Researcher: How does a nanobody grip a surface where acidic loops lie beside a short helix and strands bearing hydrophobic side chains? The target is an ACT domain-containing protein from Actinomycetes.

Target sequence: MTPAFGMAVTRQEDWRMAHDGDIQGTRSGSGPTSPGEPGLRHMTSTPAARPQNLRVLEGRFVLGRVSDISAVAADTDLLALVLGPDGGAAMLRDDTAENGWAALWNGDDAHDPEATGMLSAIVAPLAAGELPVWTAASYDGDLVLVPADRLEEAVGMLRRAGHQVAM

Starting nanobody: QWQLVESGGGLVQAGGSLRLSCTASGFAPGSVDMGWYRQTAGNEREWVAWISSSGGTSYADSVKGRFTISRDNAKNTVYLQMNSLKPEDTAVYYCAALDYDHRSGPFKVYWGQGTPVTVSS

Backbone model:
Amino acid sequence: MTPAFGMAVTRQEDWRMAHDGDIQGTRSGSGPTSPGEPGLRHMTSTPAARPQNLRVLEGRFVLGRVSDISAVAADTDLLALVLGPDGGAAMLRDDTAENGWAALWNGDDAHDPEATGMLSAIVAPLAAGELPVWTAASYDGDLVLVPADRLEEAVGMLRRAGHQVAM
Amino acid sequence: QWQLVESGGGLVQAGGSLRLSCTASGFAPGSVDMGWYRQTAGNEREWVAWISSSGGTSYADSVKGRFTISRDNAKNTVYLQMNSLKPEDTAVYYCAALDYDHRSGPFKVYWGQGTPVTVSS
Repeated sequence: MTPAFGMAVTRQEDWRMAHDGDIQGTRSGSGPTSPGEPGLRHMTSTPAARPQNLRVLEGRFVLGRVSDISAVAADTDLLALVLGPDGGAAMLRDDTAENGWAALWNGDDAHDPEATGMLSAIVAPLAAGELPVWTAASYDGDLVLVPADRLEEAVGMLRRAGHQVAM
Repeated sequence: QWQLVESGGGLVQAGGSLRLSCTASGFAPGSVDMGWYRQTAGNEREWVAWISSSGGTSYADSVKGRFTISRDNAKNTVYLQMNSLKPEDTAVYYCAALDYDHRSGPFKVYWGQGTPVTVSS
């Protein structure tokens, strides 16, 4: 039995580690900044935003490891299923969840699966604001999940970064 | 603890009907997604039908149009109405419940003991 591919989950911890040692002090500019002028390391410095159209999906979601893939794959509440080296994980809709997640989707606009920087443009502003995220990338777009009780905060961060967010 | 109890199996003539039921106890009402699998001797267990706690349904191609799954969330009971039965539907039918309470660890599927269905030609 061959599970379907095309989806992956990325933890915010991995994203945070990628930012930790990276000084965005690009040295490619014309001439260096004078020693007395800059120096400021911008801890919240992110790459230039790739503005995208995001939509908050209806519903509330829960995440978990999966003991039986076939049952989950048949479930119409399934949002995403990722098969990793140590088993599967799923995102399922559950509108009754007390500590659930809200989902953001960038896939209403078709984009090239080989386009670079699409997911990072969404998660970087959220990581700078110290929001936990879960992600799943797919052929047509990316899912980014944030705690449901912090959705308004996340939307604000994304709009300030240049994204359009439809509620 | 938890328990899944199937009923309604039996012997039926081809073209006939049966209604299976499965009651899940030990789970909060409406907190599990449920469905049916079947197994013939020497073969792997085969998915038949599924219904989420919100009422969304899905079916295996071999049973679409003949079988209908439904549920009563107040009783945590799922039903499988099986019409136009064929000898090929002969199997042991197993109830399954998916518990997806993220606070209790992995999403887990629980299985019933099975109820035999025989369709005679």

Modeller: It has to accommodate both charged and greasy groups. Every structure and binding outcome here is predicted, not measured. Numbering runs sequentially along each chain, without an antibody scheme.

Researcher: In the binder, CDR1 Asp33 rests on target Asp75, near Asp77, while CDR2 Ser53 has no steady partner. What happens to binding with D33G and S53K?

Modeller: Predicted binding improves greatly, making this the current lead. Gly33 only grazes Asp75, and Lys53 forms a salt bridge with target Asp94 and a hydrogen bond to Thr96. Relieving repulsion and adding attraction could both help, but this round cannot separate them.

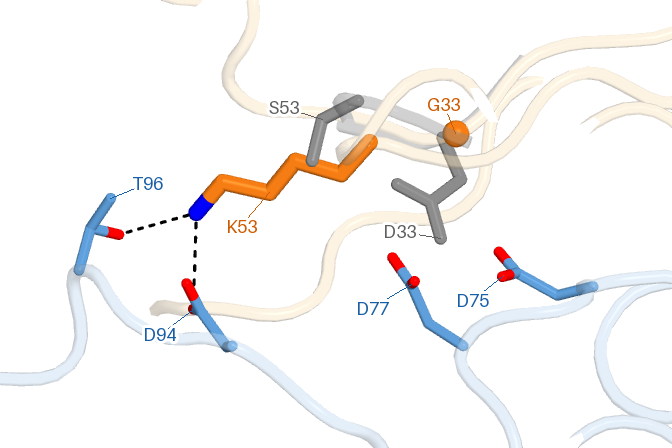
D33G and S53K near target Asp75, Asp77, Asp94 and Thr96, with old side chains gray, new ones orange and target residues blue. These views use one predicted model apiece and draw its polar contacts as dashes; a bond that most other predictions lack is treated as absent in the text.

Researcher: Binder Asp101, in CDR3, makes no lasting contact. Is D101G at least as good as the current lead?

Modeller: Yes, it is predicted to surpass it, and the edit is kept. Gly101 has no partner either, but binder Arg103 gains a backbone hydrogen bond with target Leu63. Glycine may let the loop settle differently, or shedding negative charge may suit this acidic site.

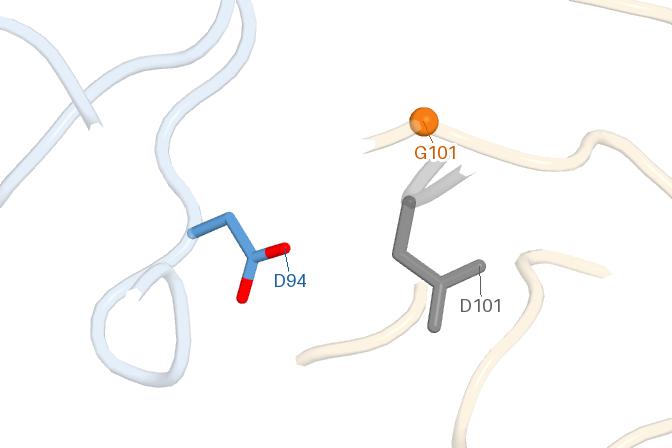
D101G with target Asp94.

Researcher: Lys108 in CDR3 also lacks a steady contact. What is K108L likely to do?

Modeller: Likely nothing to predicted binding, so Lys108 stays. Leucine finds no target surface to cover, which may explain the indifference, although binder Gly105 loses its backbone bond with target Arg65.

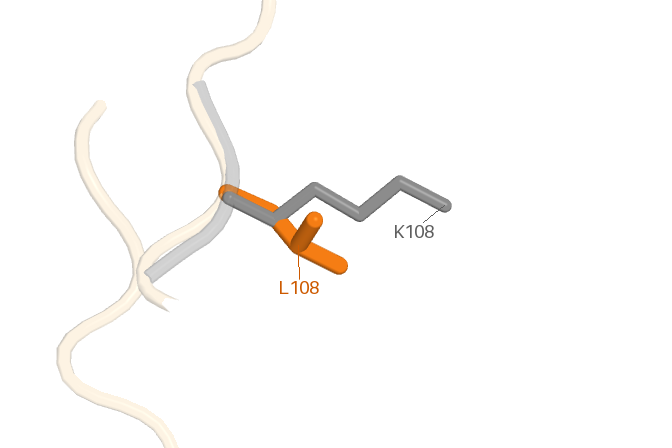
K108L, with no target residue near enough to draw.

Researcher: In CDR3, Asp99 has no stable partner and Pro106 brushes target Arg65. Would D99R with P106T tighten or loosen the grip?

Modeller: Tighten it, by prediction, and both edits join the current lead. Thr106 lies against Arg65, while Arg99 remains unpartnered. The binder shifts, and its Tyr100 now meets target Leu63 and hydrogen-bonds to its backbone. Either the charge reversal or release from proline's rigidity could be responsible.

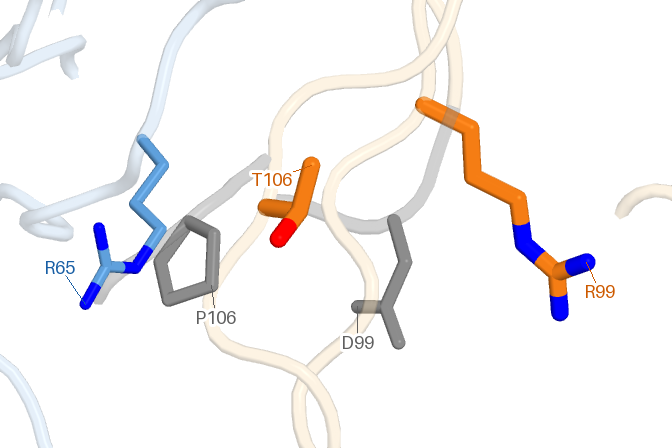
D99R and P106T with target Arg65.

Researcher: In CDR2, Trp50 covers target Ala71, Ala74 and Asp75, hydrogen-bonding to the last. Binder Ser52 bonds to target Thr76 and touches Asp77. What happens with W50Y and S52K?

Modeller: Modelled binding gets much weaker, so neither is kept. Tyr50 retains the Asp75 bond but leaves Ala71. Lys52 makes a salt bridge with Asp77, yet binder Ser54 loses its hydrogen bonds to that residue. A long lysine may disrupt a snug polar arrangement despite its complementary charge.

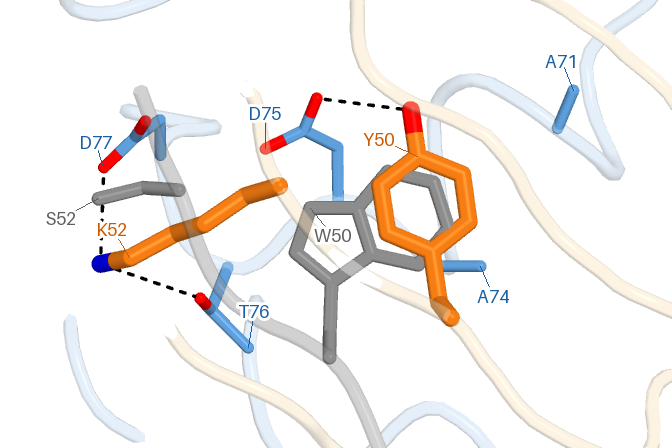
W50Y and S52K with target Ala71, Ala74, Asp75, Thr76 and Asp77.

Researcher: Binder Gly33 skims target Asp75, and binder Thr106 leans on target Arg65. Does G33R with T106E hold up against the current lead?

Modeller: Yes, it is predicted to match it, without replacing it. Arg33 forms salt bridges with target Asp75 and Asp77 and reaches Leu92 and the Arg93 backbone. Glu106 touches Arg65 without a salt bridge. The cost of stripping water from charges may offset the new pairs, or the edits may cancel.

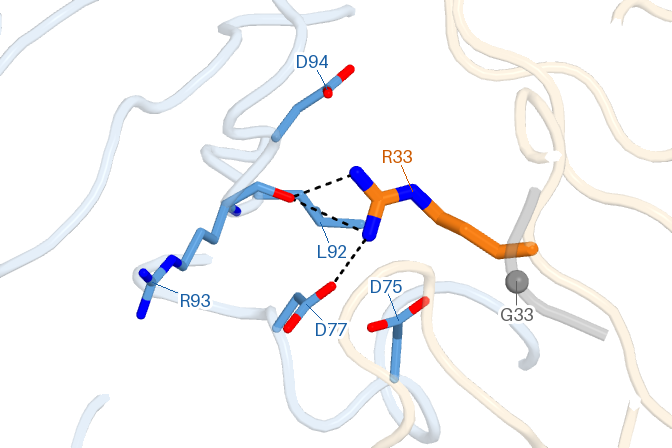
G33R with target Asp75, Asp77, Leu92, Arg93 and Asp94.

Researcher: What is T106D alone likely to do, given that the binder's threonine rests on target Arg65?

Modeller: Likely diminish binding, the prediction says, so threonine stays. Asp106 hardly reaches target Gly64 and Arg65, and binder Tyr100 loses its hold on target Val62 and Leu63. A nearby arginine does not guarantee a salt bridge, and the short acid may instead unsettle CDR3.

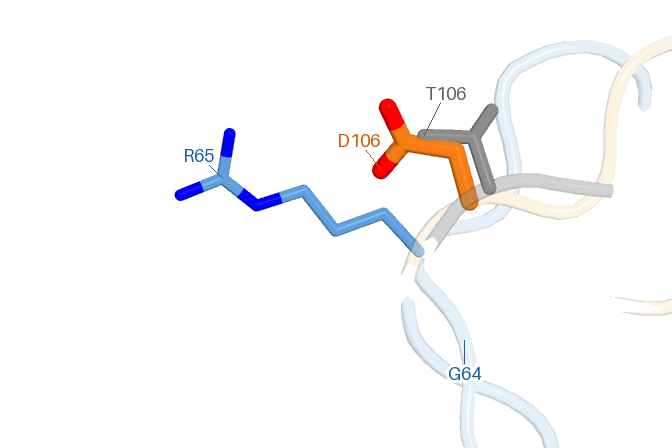
T106D with target Gly64 and Arg65.

Researcher: CDR2 Gly56 grazes target Thr76. CDR3 Phe107 sits against target Val62, Gly64, Ala90 and Leu92, pairing backbones with Arg65. Would G56R with F107V tighten or loosen the grip?

Modeller: Loosen it sharply in the model, and both are dropped. Arg56 gains contact with Thr76. Val107 keeps the backbone bond and touches target Gly64 and Val66, but leaves Val62, Ala90 and Leu92. The binder moves, and its Tyr37 loses contacts with the target helix. Valine probably underfills the hydrophobic patch, though Arg56 may share the blame.

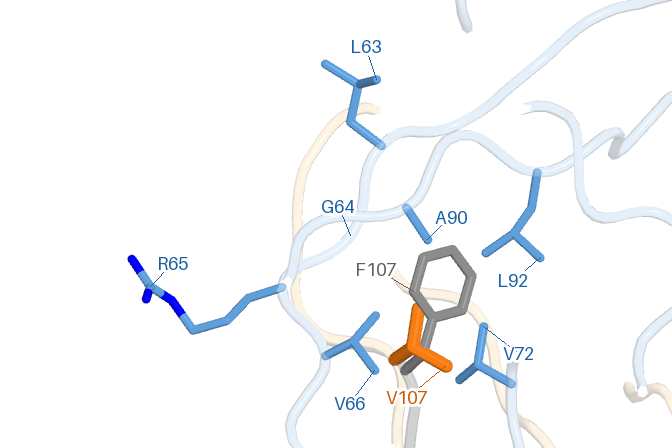
F107V with target Gly64, Arg65, Val66, Ala90 and Leu92.

Researcher: In CDR2, Ser52 hydrogen-bonds to target Thr76, and Ser58 to the backbone of target Ala74. What happens with S52P and S58F?

Modeller: Computed binding becomes far weaker, so the serines stay. Pro52 touches target Asp77 and Phe58 touches Thr76, but both hydrogen bonds disappear. Neither replacement has a hydroxyl, and nonpolar contact seems a poor substitute, though either edit could dominate.

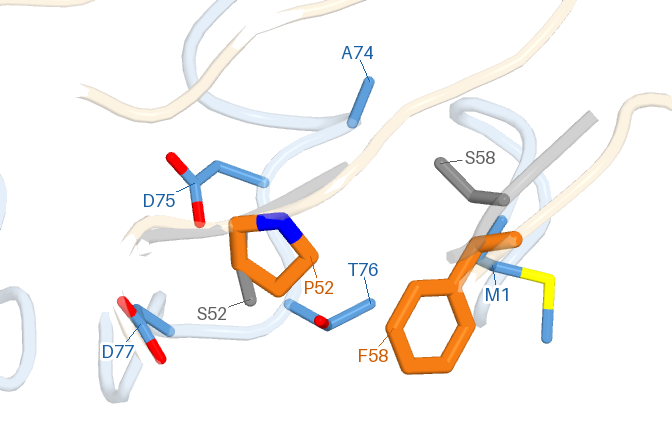
S52P and S58F with target Ala74, Asp75, Thr76 and Asp77.

Researcher: Binder Trp50 spans target Ala71, Ala74 and Asp75, and CDR3 Gly105 pairs backbones with target Arg65. Does W50Y with G105S at least equal the current lead?

Modeller: Yes, it is predicted to be about level, and the current lead stands. Tyr50 keeps those contacts, including the Asp75 hydrogen bond, and Ser105 keeps the backbone pairing. Another aromatic donor apparently suffices, which points to S52K as the likelier trouble in the earlier W50Y round.

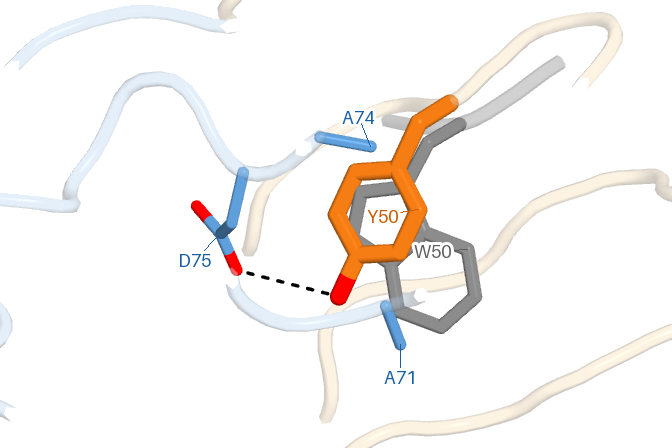
W50Y with target Ala71, Ala74 and Asp75.

Researcher: Binder Gly33 scarcely meets target Asp75, while binder Tyr100 lies on target Val62 and Leu63. What are G33K and Y100N likely to do?

Modeller: Likely diminish predicted binding severely, so neither carries forward. Lys33 forms salt bridges with target Asp75 and Asp77. Asn100 touches Val62 and bonds to target Asp94, but loses Leu63 as the binder repositions. Losing the ring may outweigh the charge pairs, although the lysine could also contribute.

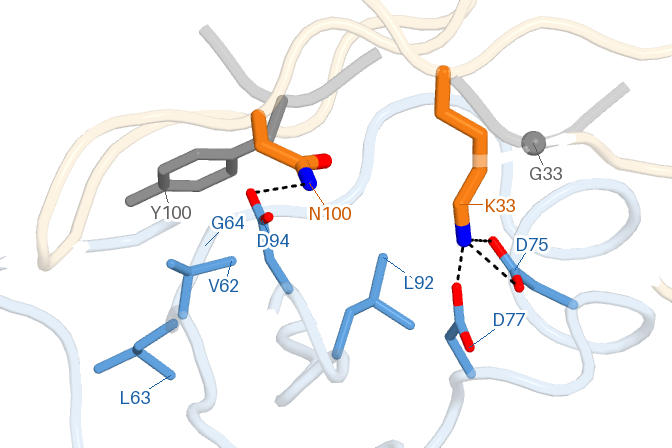
G33K and Y100N with target Val62, Leu63, Asp75, Asp77 and Asp94.

Researcher: Besides that packing, binder Tyr100 hydrogen-bonds to the backbone of target Leu63. Would Y100K alone tighten or loosen the grip?

Modeller: It is expected to loosen it greatly, so tyrosine stays. Lys100 gives up those contacts and only brushes target Asp94. This isolates the position, and suggests that a ring against the strand matters more here than positive charge.

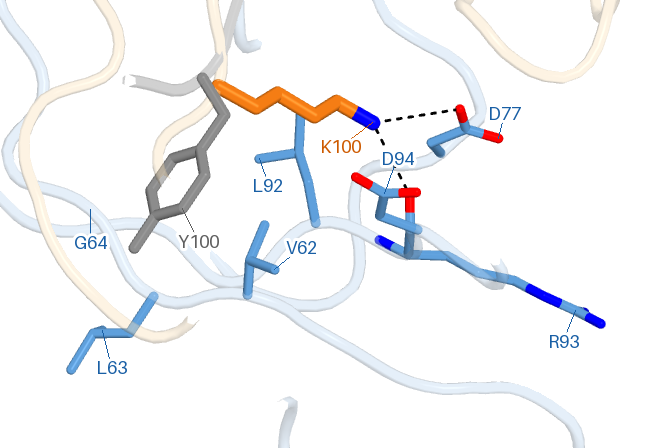
Y100K with target Val62, Leu63, Asp77, Leu92 and Asp94.

Researcher: Back at binder Thr106, which contacts target Arg65, what happens with T106I?

Modeller: Predicted binding is roughly unchanged, and the edit is not adopted. Ile106 only skims Arg65, so neither threonine's hydroxyl nor its closer packing appears essential.

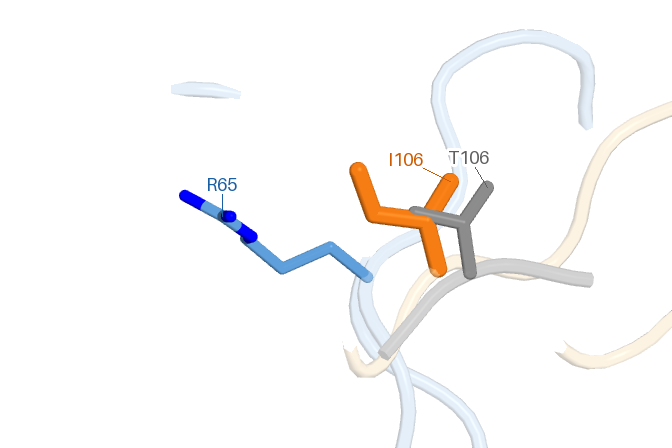
T106I with target Arg65.

Researcher: Binder Gly105 holds target Arg65 through its backbone. Does G105D clear the bar set by the current lead?

Modeller: No, it falls short in the prediction and is set aside. Asp105 keeps the backbone bond, but binder Tyr100 moves from target Val62 and Leu63 to Asp75. T106D shows the same change, suggesting that aspartate in this stretch disturbs the loop's seating.

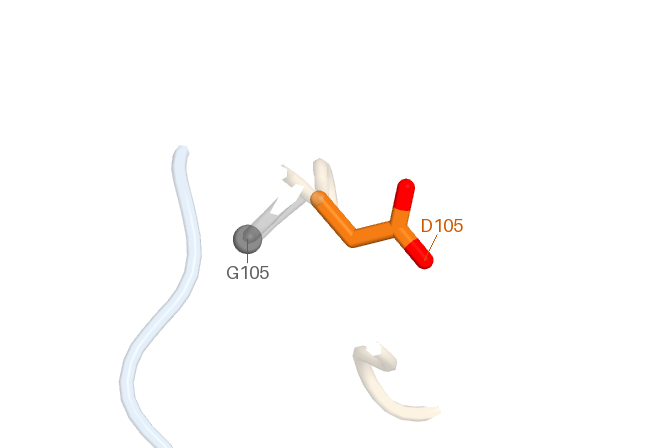
G105D, with no target residue close enough to show.

Researcher: T106S trims a methyl from the binder threonine lying on target Arg65. What is that likely to do?

Modeller: Likely nothing, as modelled, so threonine remains. Ser106 makes only glancing contact with target Gly64 and Arg65. The position seems to tolerate neutral side chains of different sizes.

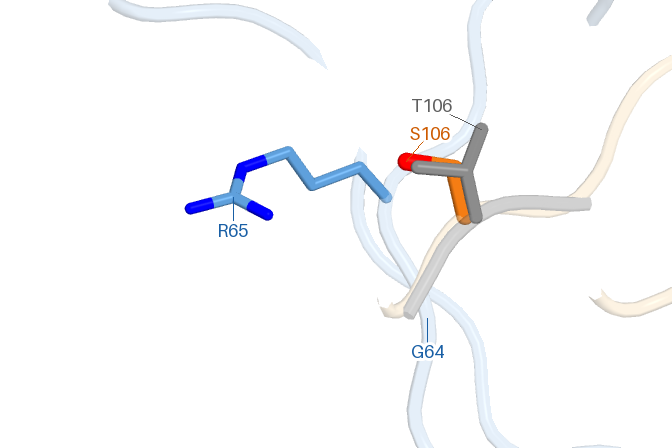
T106S with target Gly64 and Arg65.

Researcher: Which design ranks best overall?

Modeller: The one carrying D33G, S53K, D99R, D101G and P106T. It is predicted to bind far better than the start, with a confidently modelled interface.

Its sequence: QWQLVESGGGLVQAGGSLRLSCTASGFAPGSVGMGWYRQTAGNEREWVAWISKSGGTSYADSVKGRFTISRDNAKNTVYLQMNSLKPEDTAVYYCAALRYGHRSGTFKVYWGQGTPVTVSS

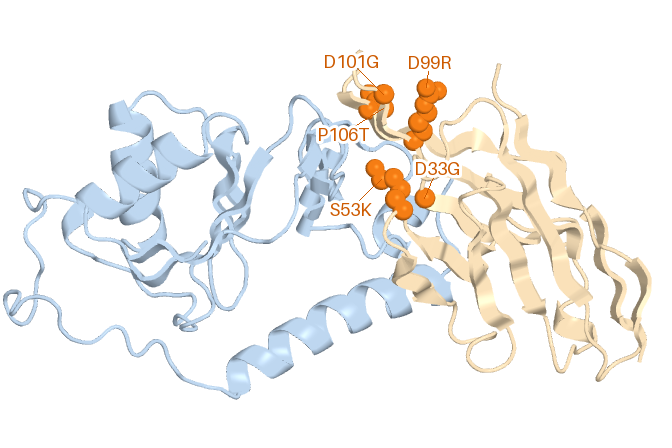
The final complex, with the target pale blue, the binder pale orange and side chains differing from the start as orange spheres.

Researcher: What does this target want from a binder?

Modeller: The predictions favor CDR3 aromatics against the target's strands: Tyr100 on Val62 and Leu63, and probably Phe107 on the patch around Ala90 and Leu92. The target's helix meets binder Tyr37, Trp47, Leu98 and position 50, where tryptophan or tyrosine can serve. Along target Ala74 to Asp77, they favor small hydrogen-bonding side chains at binder positions 52, 54 and 58.

They also favor shedding the binder's aspartates at 33, 99 and 101 and placing Lys53 opposite target Asp94, although only D101G is assessed alone. They argue against aspartate at binder 105 or 106, and against trading rings or serine hydrogen bonds for positive charge, since extra salt bridges do not reliably improve predicted binding.